The target is Replication factor A protein 3 from Helotiales.

Target sequence: MAEPVLSTPRILAPHLDSFTSRTVRLVGRVTQLRGDRATIDCGGNMTAILNRDAHLTVGHAVEIVGKVNGDLSVKVLRSTDLGREGAIDFEAVNAVVDATHRCKEIFYAVG

Starting nanobody, numbered sequentially along the chain: EVQLLESGGGEVQPGGSLRLSCAASGFTFSNYILSWYRQAPGKQREWVSTITTSGRTHYAESVKGRFTISRDNAKNTLYLQMSSLRAEDTAVYYCAARNLRSSSPPGHDYWGQGTLVTVKP

Predicted starting complex, target first:
Amino acid sequence: MAEPVLSTPRILAPHLDSFTSRTVRLVGRVTQLRGDRATIDCGGNMTAILNRDAHLTVGHAVEIVGKVNGDLSVKVLRSTDLGREGAIDFEAVNAVVDATHRCKEIFYAVG
Amino acid sequence: EVQLLESGGGEVQPGGSLRLSCAASGFTFSNYILSWYRQAPGKQREWVSTITTSGRTHYAESVKGRFTISRDNAKNTLYLQMSSLRAEDTAVYYCAARNLRSSSPPGHDYWGQGTLVTVKP
Repeated sequence: MAEPVLSTPRILAPHLDSFTSRTVRLVGRVTQLRGDRATIDCGGNMTAILNRDAHLTVGHAVEIVGKVNGDLSVKVLRSTDLGREGAIDFEAVNAVVDATHRCKEIFYAVG
Repeated sequence: EVQLLESGGGEVQPGGSLRLSCAASGFTFSNYILSWYRQAPGKQREWVSTITTSGRTHYAESVKGRFTISRDNAKNTLYLQMSSLRAEDTAVYYCAARNLRSSSPPGHDYWGQGTLVTVKP
């Protein structure tokens, strides 16, 4: 299924370098909070740059919508707390997202 | 034992050029995203440039068009070609390596000790 040019692609941390300057969507676990920064594990570590509206909880799953910076950190635009990380099968979620990107030659998603 | 060792720093005149190198050992170099950072006296460390495992490059706005990052996976070496150097480029330059699948604390997995670049006023 082709998506509009304005769609927000879902990615993992290893995909960050292909999506610089783009707005992306990630689901991961919050592993650390320090000041205006958080570490999100979404198939690897992502540094999230938080705004005043972002309320993250260590040990919880989160969905992040944000813009990828050149240093591969993500400026958070929106965050959604998904509850304690145990409710999410991250191994399965990450595998599905990764497979989508590995199959790009057969199924290109318009990003 | 992981090591990142920067070299190539020194003194140059404004408008001059330098090439920094970062020799790596102790990990599978080709699996790591590599970056340069710099820290001027009295300032916070700032990001300069990143090269990914696929070879895509990204630059801070302040260095675009003047600096070129590259990697040679056969030599396990990261480079930064700097040209049109200015006084504000004076800093200690650090290389850093990150495996995006790492569970390490925030930031990059490994850092070098730095090499000093001084652009004479």

All structures and binding outcomes here are computed predictions, and experiments might show otherwise.

## Variant 1

Is the T50->Y + R98->Y variant a poorer binder than the starting nanobody?

Prediction: Yes, a poorer one. Bulky aromatic rings replace a small CDR2 side chain and a charged CDR3 one. Neither design is placed reliably on the target, so contacts cannot explain the drop. The start remains the running best.

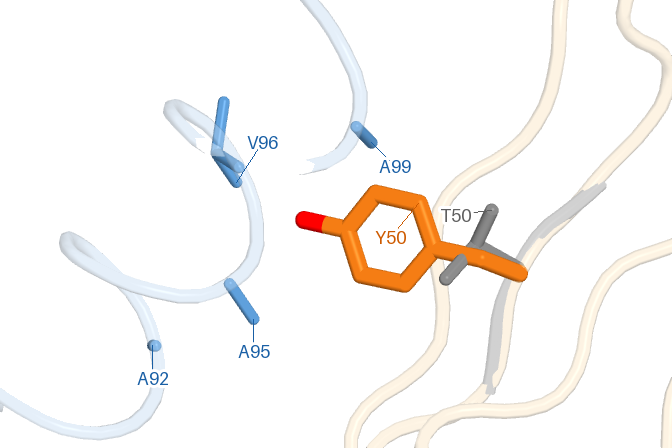
T50->Y near target A92, A95, V96 and A99, with the old binder laid onto the new pose (old side chain gray, new orange, target residues blue). Dashes in these pictures mark polar contacts in a single prediction; some don't hold up in repeat predictions, and the text doesn't count them.

## Variant 2

How should H58->Y + S104->N rank against the running best?

Prediction: Below it. The swaps enlarge a ring in CDR2 and a polar side chain in CDR3, but the binding position stays uncertain and the cause is unclear.

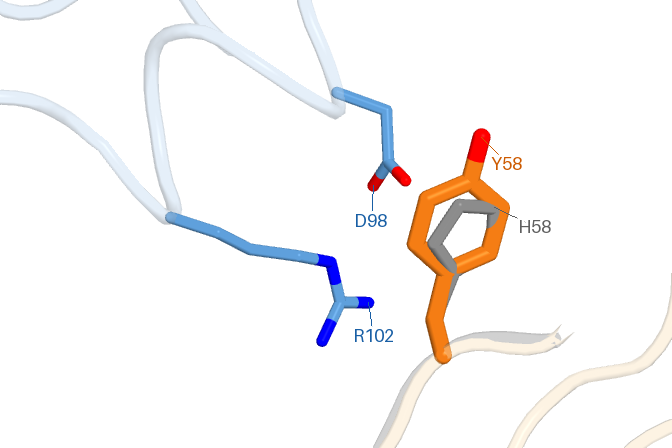
H58->Y near target D98 and R102, with the old binder laid onto the new pose.

## Variant 3

Would R56->S + R98->G be a gain or a loss for binding?

Prediction: A loss. CDR2 and CDR3 each give up a long, positively charged side chain. Without a dependable model of the complex, we cannot say which matters.

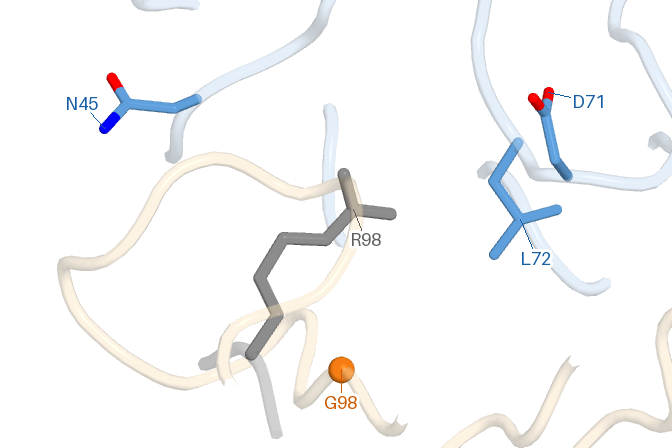
R98->G with target N45, D71 and L72.

## Variant 4

Does P105->G raise binding?

Prediction: It does. The nanobody now takes a well-defined position, with the backbone of G105 in CDR3 hydrogen bonding to target Q32. Proline restricts the backbone and lacks an amide hydrogen, so glycine plausibly frees the loop to fit. This variant becomes the running best.

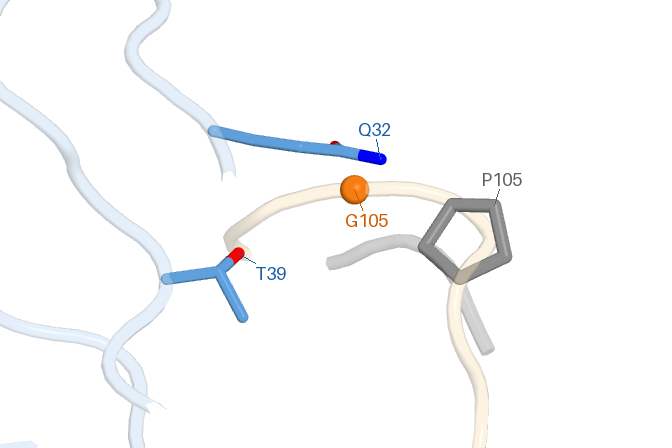
P105->G with target Q32 and T39.

## Variant 5

Is the I33->A variant a poorer binder than the running best?

Prediction: No, about equivalent. In CDR1, I33 rests against target L72, which alanine hardly reaches. Binder R98 and S102 also lose hydrogen bonds to target L72 and N45, respectively. The contacts do not explain why this costs so little. I33 stays.

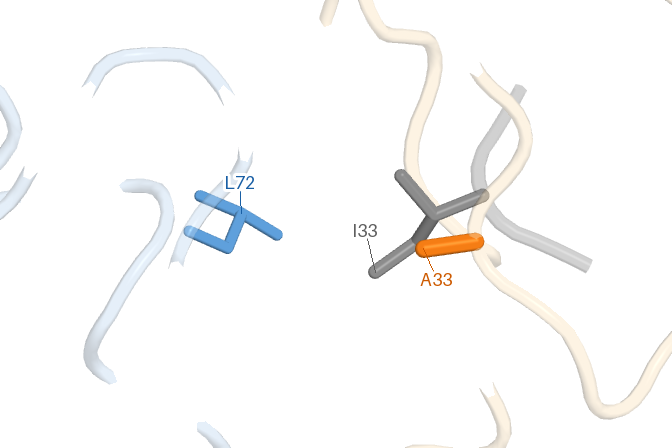
I33->A with target L72.

## Variant 6

Where should T52->G + G107->D rank against the running best?

Prediction: Far above it. In CDR2, T52 lay against target D17, whereas glycine only grazes D17 and L72. In CDR3, position 107 trades a backbone hydrogen bond to target T47 for faint contact with Q32 and R34.

Binder T50 and H58 now pack against target L72, and the N99 backbone bonds to target N45. Binder R56 loses its salt bridge to target D17, and S102 its backbone bond to target N45. Removing the threonine may let CDR2 settle closer, though neither swap is tested alone. Both carry forward.

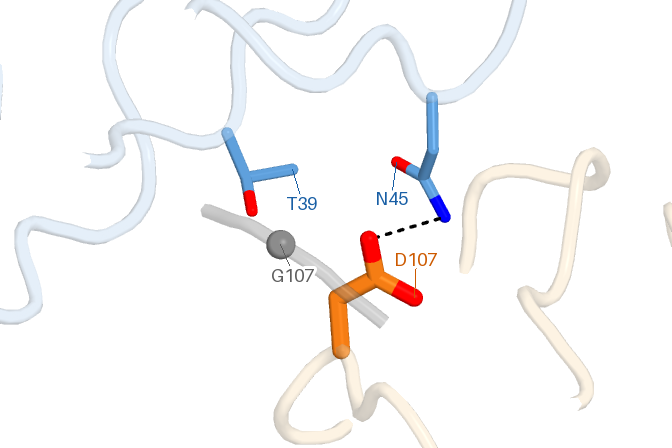
G107->D near target T39 and N45, with the old binder laid onto the new pose.

## Variant 7

Would S102->L be a gain or a loss for binding?

Prediction: A large loss. This CDR3 serine hydrogen bonds to target D41. Leucine presses against target D41 and G44 but cannot make that bond, and binder L100 loses its packing on target A13. A greasy side chain is probably a poor neighbour for the carboxylate.

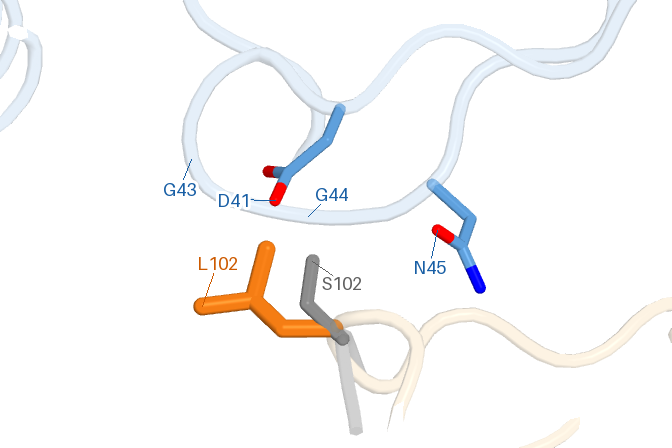
S102->L with target D41, G43, G44 and N45.

## Variant 8

Does H58->Y + L100->V make a poorer binder than the running best?

Prediction: Yes, far poorer, with no reliable placement. Binder H58 had hydrogen bonded to target D17 and nestled against T20, G70 and L72. In CDR3, L100 had covered target A13 and P14 and paired its backbone with that of target N45. Tyrosine may be too large, valine too short, or both.

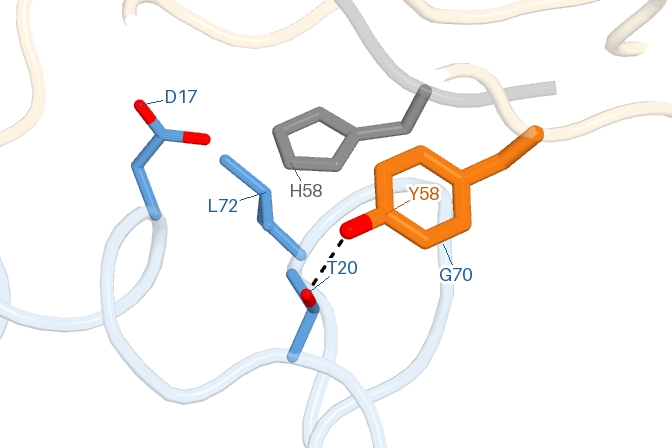
H58->Y with target D17, T20, G70 and L72.

## Variant 9

How should R98->I + D107->G rank against the running best?

Prediction: Far below it, and the complex becomes uncertain. Binder R98 had donated hydrogen bonds to the backbone of target D71 and L72, which an isoleucine side chain cannot do. D107 had only brushed target Q32 and R34, so losing arginine is the likelier cause.

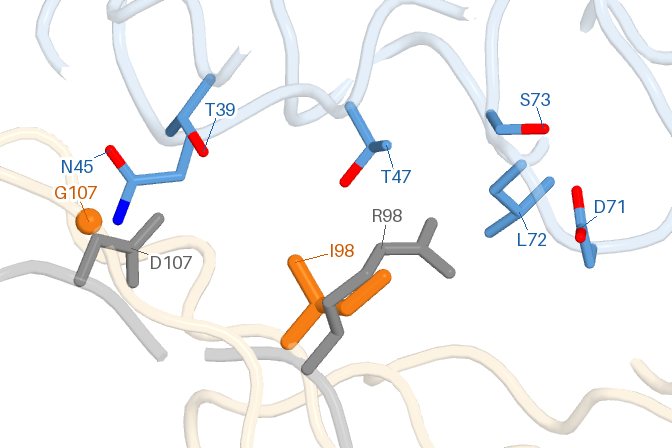
R98->I + D107->G with target T39, N45, T47, D71 and L72.

## Variant 10

Would I33->V + G52->R help or hurt binding?

Prediction: It hurts greatly, leaving no trustworthy pose. Valine shortens the side chain that met target L72, while arginine adds bulk where glycine skimmed target D17 and L72. Since alanine was tolerated at binder position 33, crowding at 52 seems the better explanation.

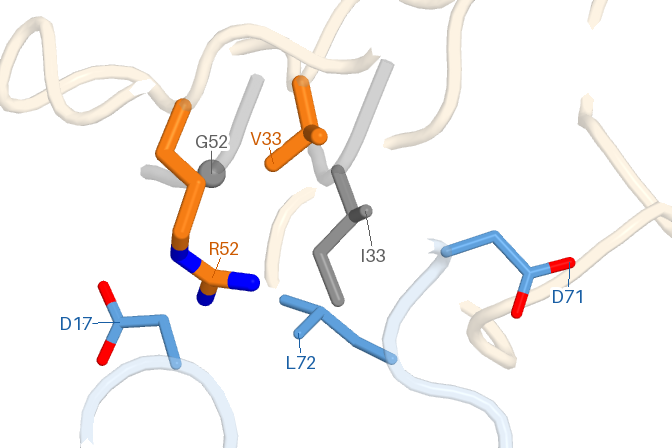
I33->V + G52->R with target D17, D71 and L72.

## Variant 11

Does S54->A + D107->G raise binding?

Prediction: It does. In CDR2, alanine gives up serine's hydrogen bond to target D17 and keeps only a light touch. Position 107 shifts its faint contacts from target Q32 and R34 to T39, N45 and T47. Target N45 gains a hydrogen bond with the backbone of binder G105 and loses one with that of R101.

A more flexible CDR3 may sit better, but the two effects cannot be separated. Both swaps enter the running best.

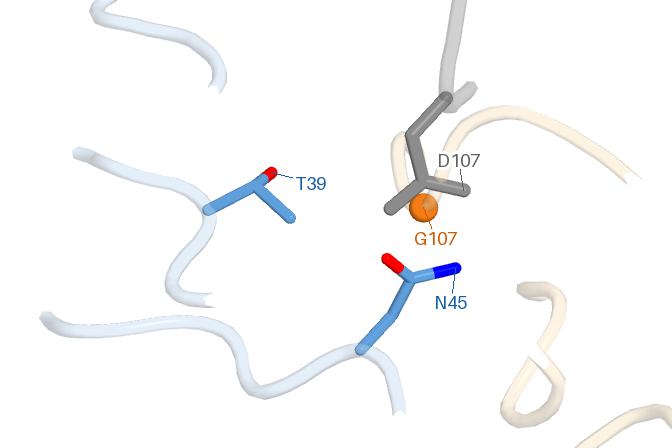
D107->G with target T39 and N45.

## Variant 12

Is R56->N + R98->W a poorer binder than the running best?

Prediction: Yes, much poorer, and its position is unresolved. Asparagine shortens the side chain that leaned on target D17. Tryptophan's rigid rings probably cannot reproduce arginine's bonds to the backbone of target D71 and L72. Either swap could contribute.

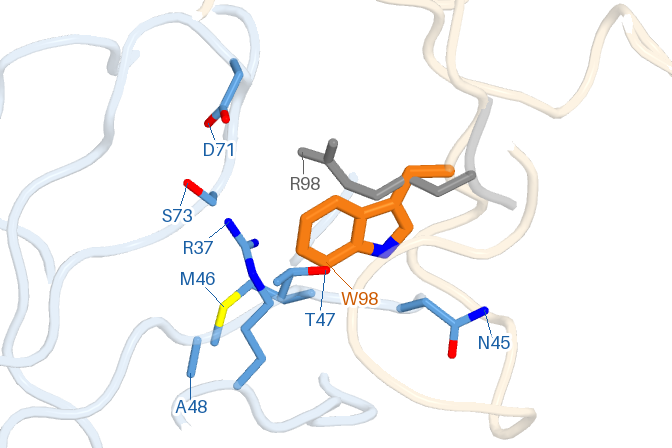
R98->W near target R37, N45, T47, D71 and S73, with the variant laid onto the earlier pose.

## Variant 13

Where does R98->L + L100->Y rank against the running best?

Prediction: Far below it, without a dependable pose. Leucine at 98 has no side-chain donor for the backbone of target D71 and L72. Tyrosine at 100 may also be too bulky to lie against target A13 and P14 as leucine did.

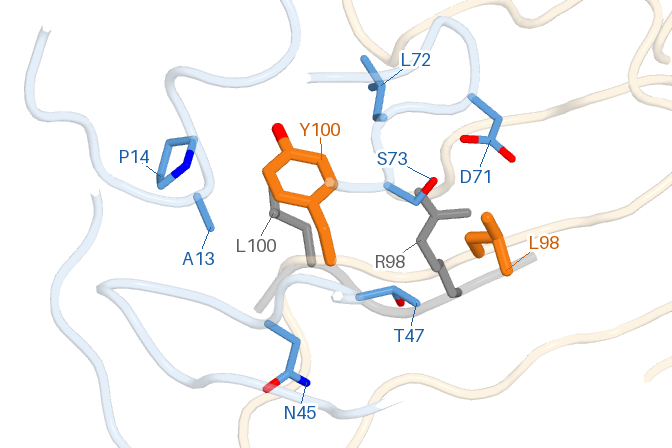
R98->L + L100->Y with target A13, P14, N45, D71 and L72.

## Variant 14

Would R98->K be a gain or a loss for binding?

Prediction: A loss. Lysine hydrogen bonds to target T47 in place of the D71 and L72 backbone, and binder H58 now packs against target D17 without bonding to it. Charge alone appears insufficient: arginine's broad guanidinium group can span neighbouring carbonyls more readily than lysine's single amine.

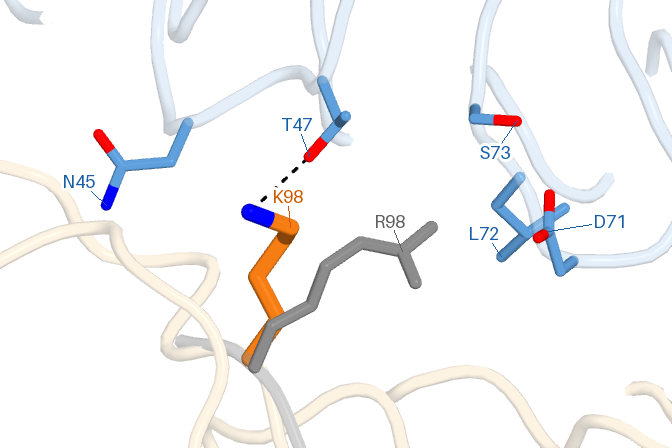
R98->K with target N45, T47, D71, L72 and S73.

## Variant 15

Does H108->T raise binding?

Prediction: It doesn't; binding is about flat. This CDR3 histidine only skirts target Q32, R34 and T39, and threonine retains a slight contact with Q32. There seems to be little to lose here, and H108 stays.

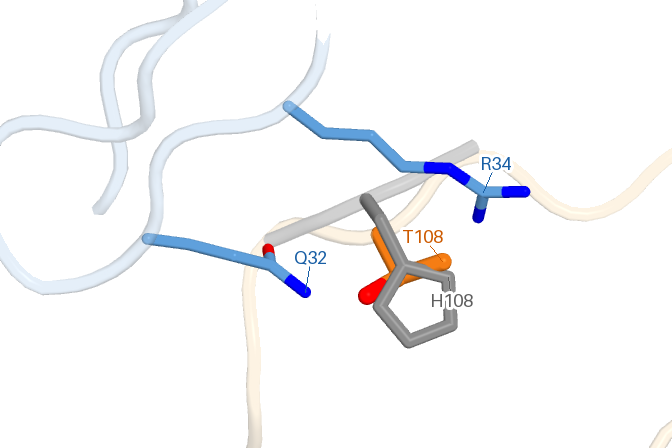
H108->T with target Q32 and R34.

## Variant 16

Is G52->Y + H58->K a poorer binder than the running best?

Prediction: Yes, by a wide margin, with no clear placement. Tyrosine adds a ring where glycine lay near target D17 and L72. Lysine could in principle pair with D17, but lacks the flat histidine ring that fitted against target T20, G70 and L72. Both may disturb CDR2.

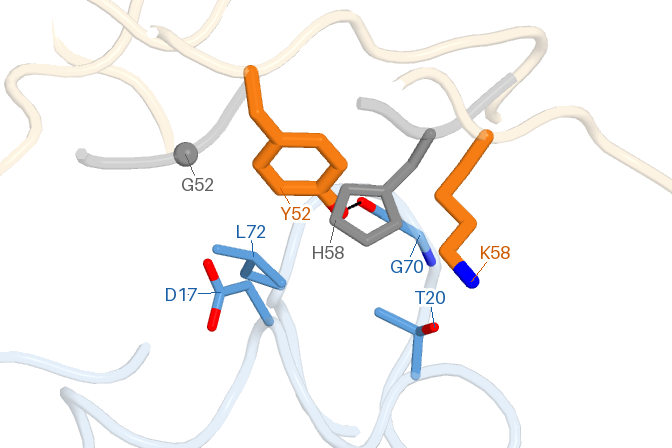
G52->Y + H58->K with target D17, T20, G70 and L72.

## Variant 17

How should T53->Y rank against the running best?

Prediction: Below it. Either residue at this CDR2 position makes only marginal contact with target D17. However, binder H58 loses its packing against target G70, and L100 against target P14, suggesting that the larger ring shifts the fit indirectly.

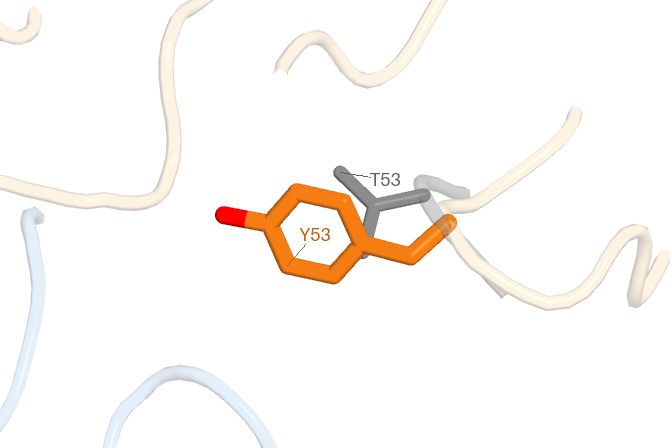
T53->Y, with no target residue close enough to be drawn.

## Variant 18

Would G52->Y alone be a gain or a loss for binding?

Prediction: A large loss, and the nanobody no longer docks reliably. This swap is enough to do the damage even with H58 intact. Glycine's slight contact with target D17 and L72 probably marks a close approach with no room for a ring.

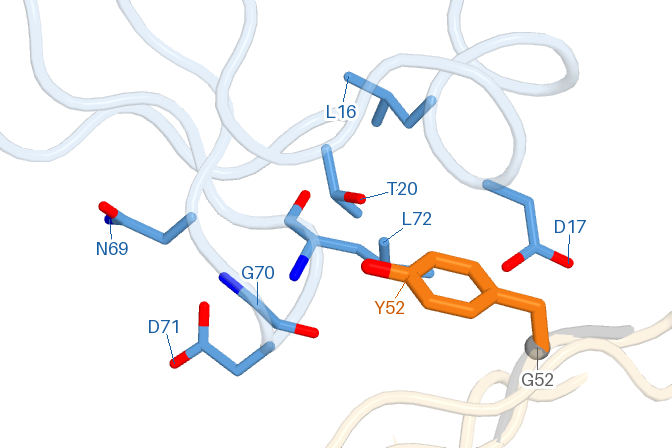
G52->Y near target L16, D17, T20, G70 and L72, with the variant laid onto the earlier pose.

## What the predictions favor

The overall best is variant 11, which carries T52->G + S54->A + P105->G, with position 107 back at its original glycine. It is predicted to bind far better than the start, through a confidently modelled interface.

Its sequence: EVQLLESGGGEVQPGGSLRLSCAASGFTFSNYILSWYRQAPGKQREWVSTIGTAGRTHYAESVKGRFTISRDNAKNTLYLQMSSLRAEDTAVYYCAARNLRSSSGPGHDYWGQGTLVTVKP

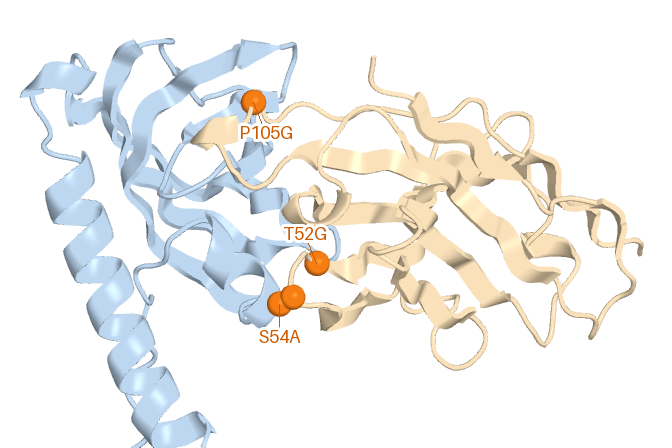
The whole complex, with the target pale blue, the binder pale orange and side chains that differ from the start as orange spheres.

In CDR3, the predictions favor arginine at 98 to bond with the backbone of target D71 and L72, and a small hydrogen bond donor, serine, at 102 facing target D41. Binder L100 offers a nonpolar surface to target A13 and P14, while the backbones of N99, L100 and G105 hold target N45.

Target L72 is the centre of a packing patch formed by binder I33, T50 and H58, with the histidine also bonding to target D17 and R56 lying against that same aspartate. In the binder's framework, Y37 bonds to target D71 and W47 covers target G70 and D71, though neither is varied.

Glycine is favored at binder positions 52 and 105, apparently for room and flexibility, while 33 tolerates alanine and 108 threonine. The predictions argue against bulk at 52 or 53, proline at 105, a greasy residue at 102, and replacing R98 even with lysine. H58 and L100 are also best kept, although their replacements are seen only in paired swaps.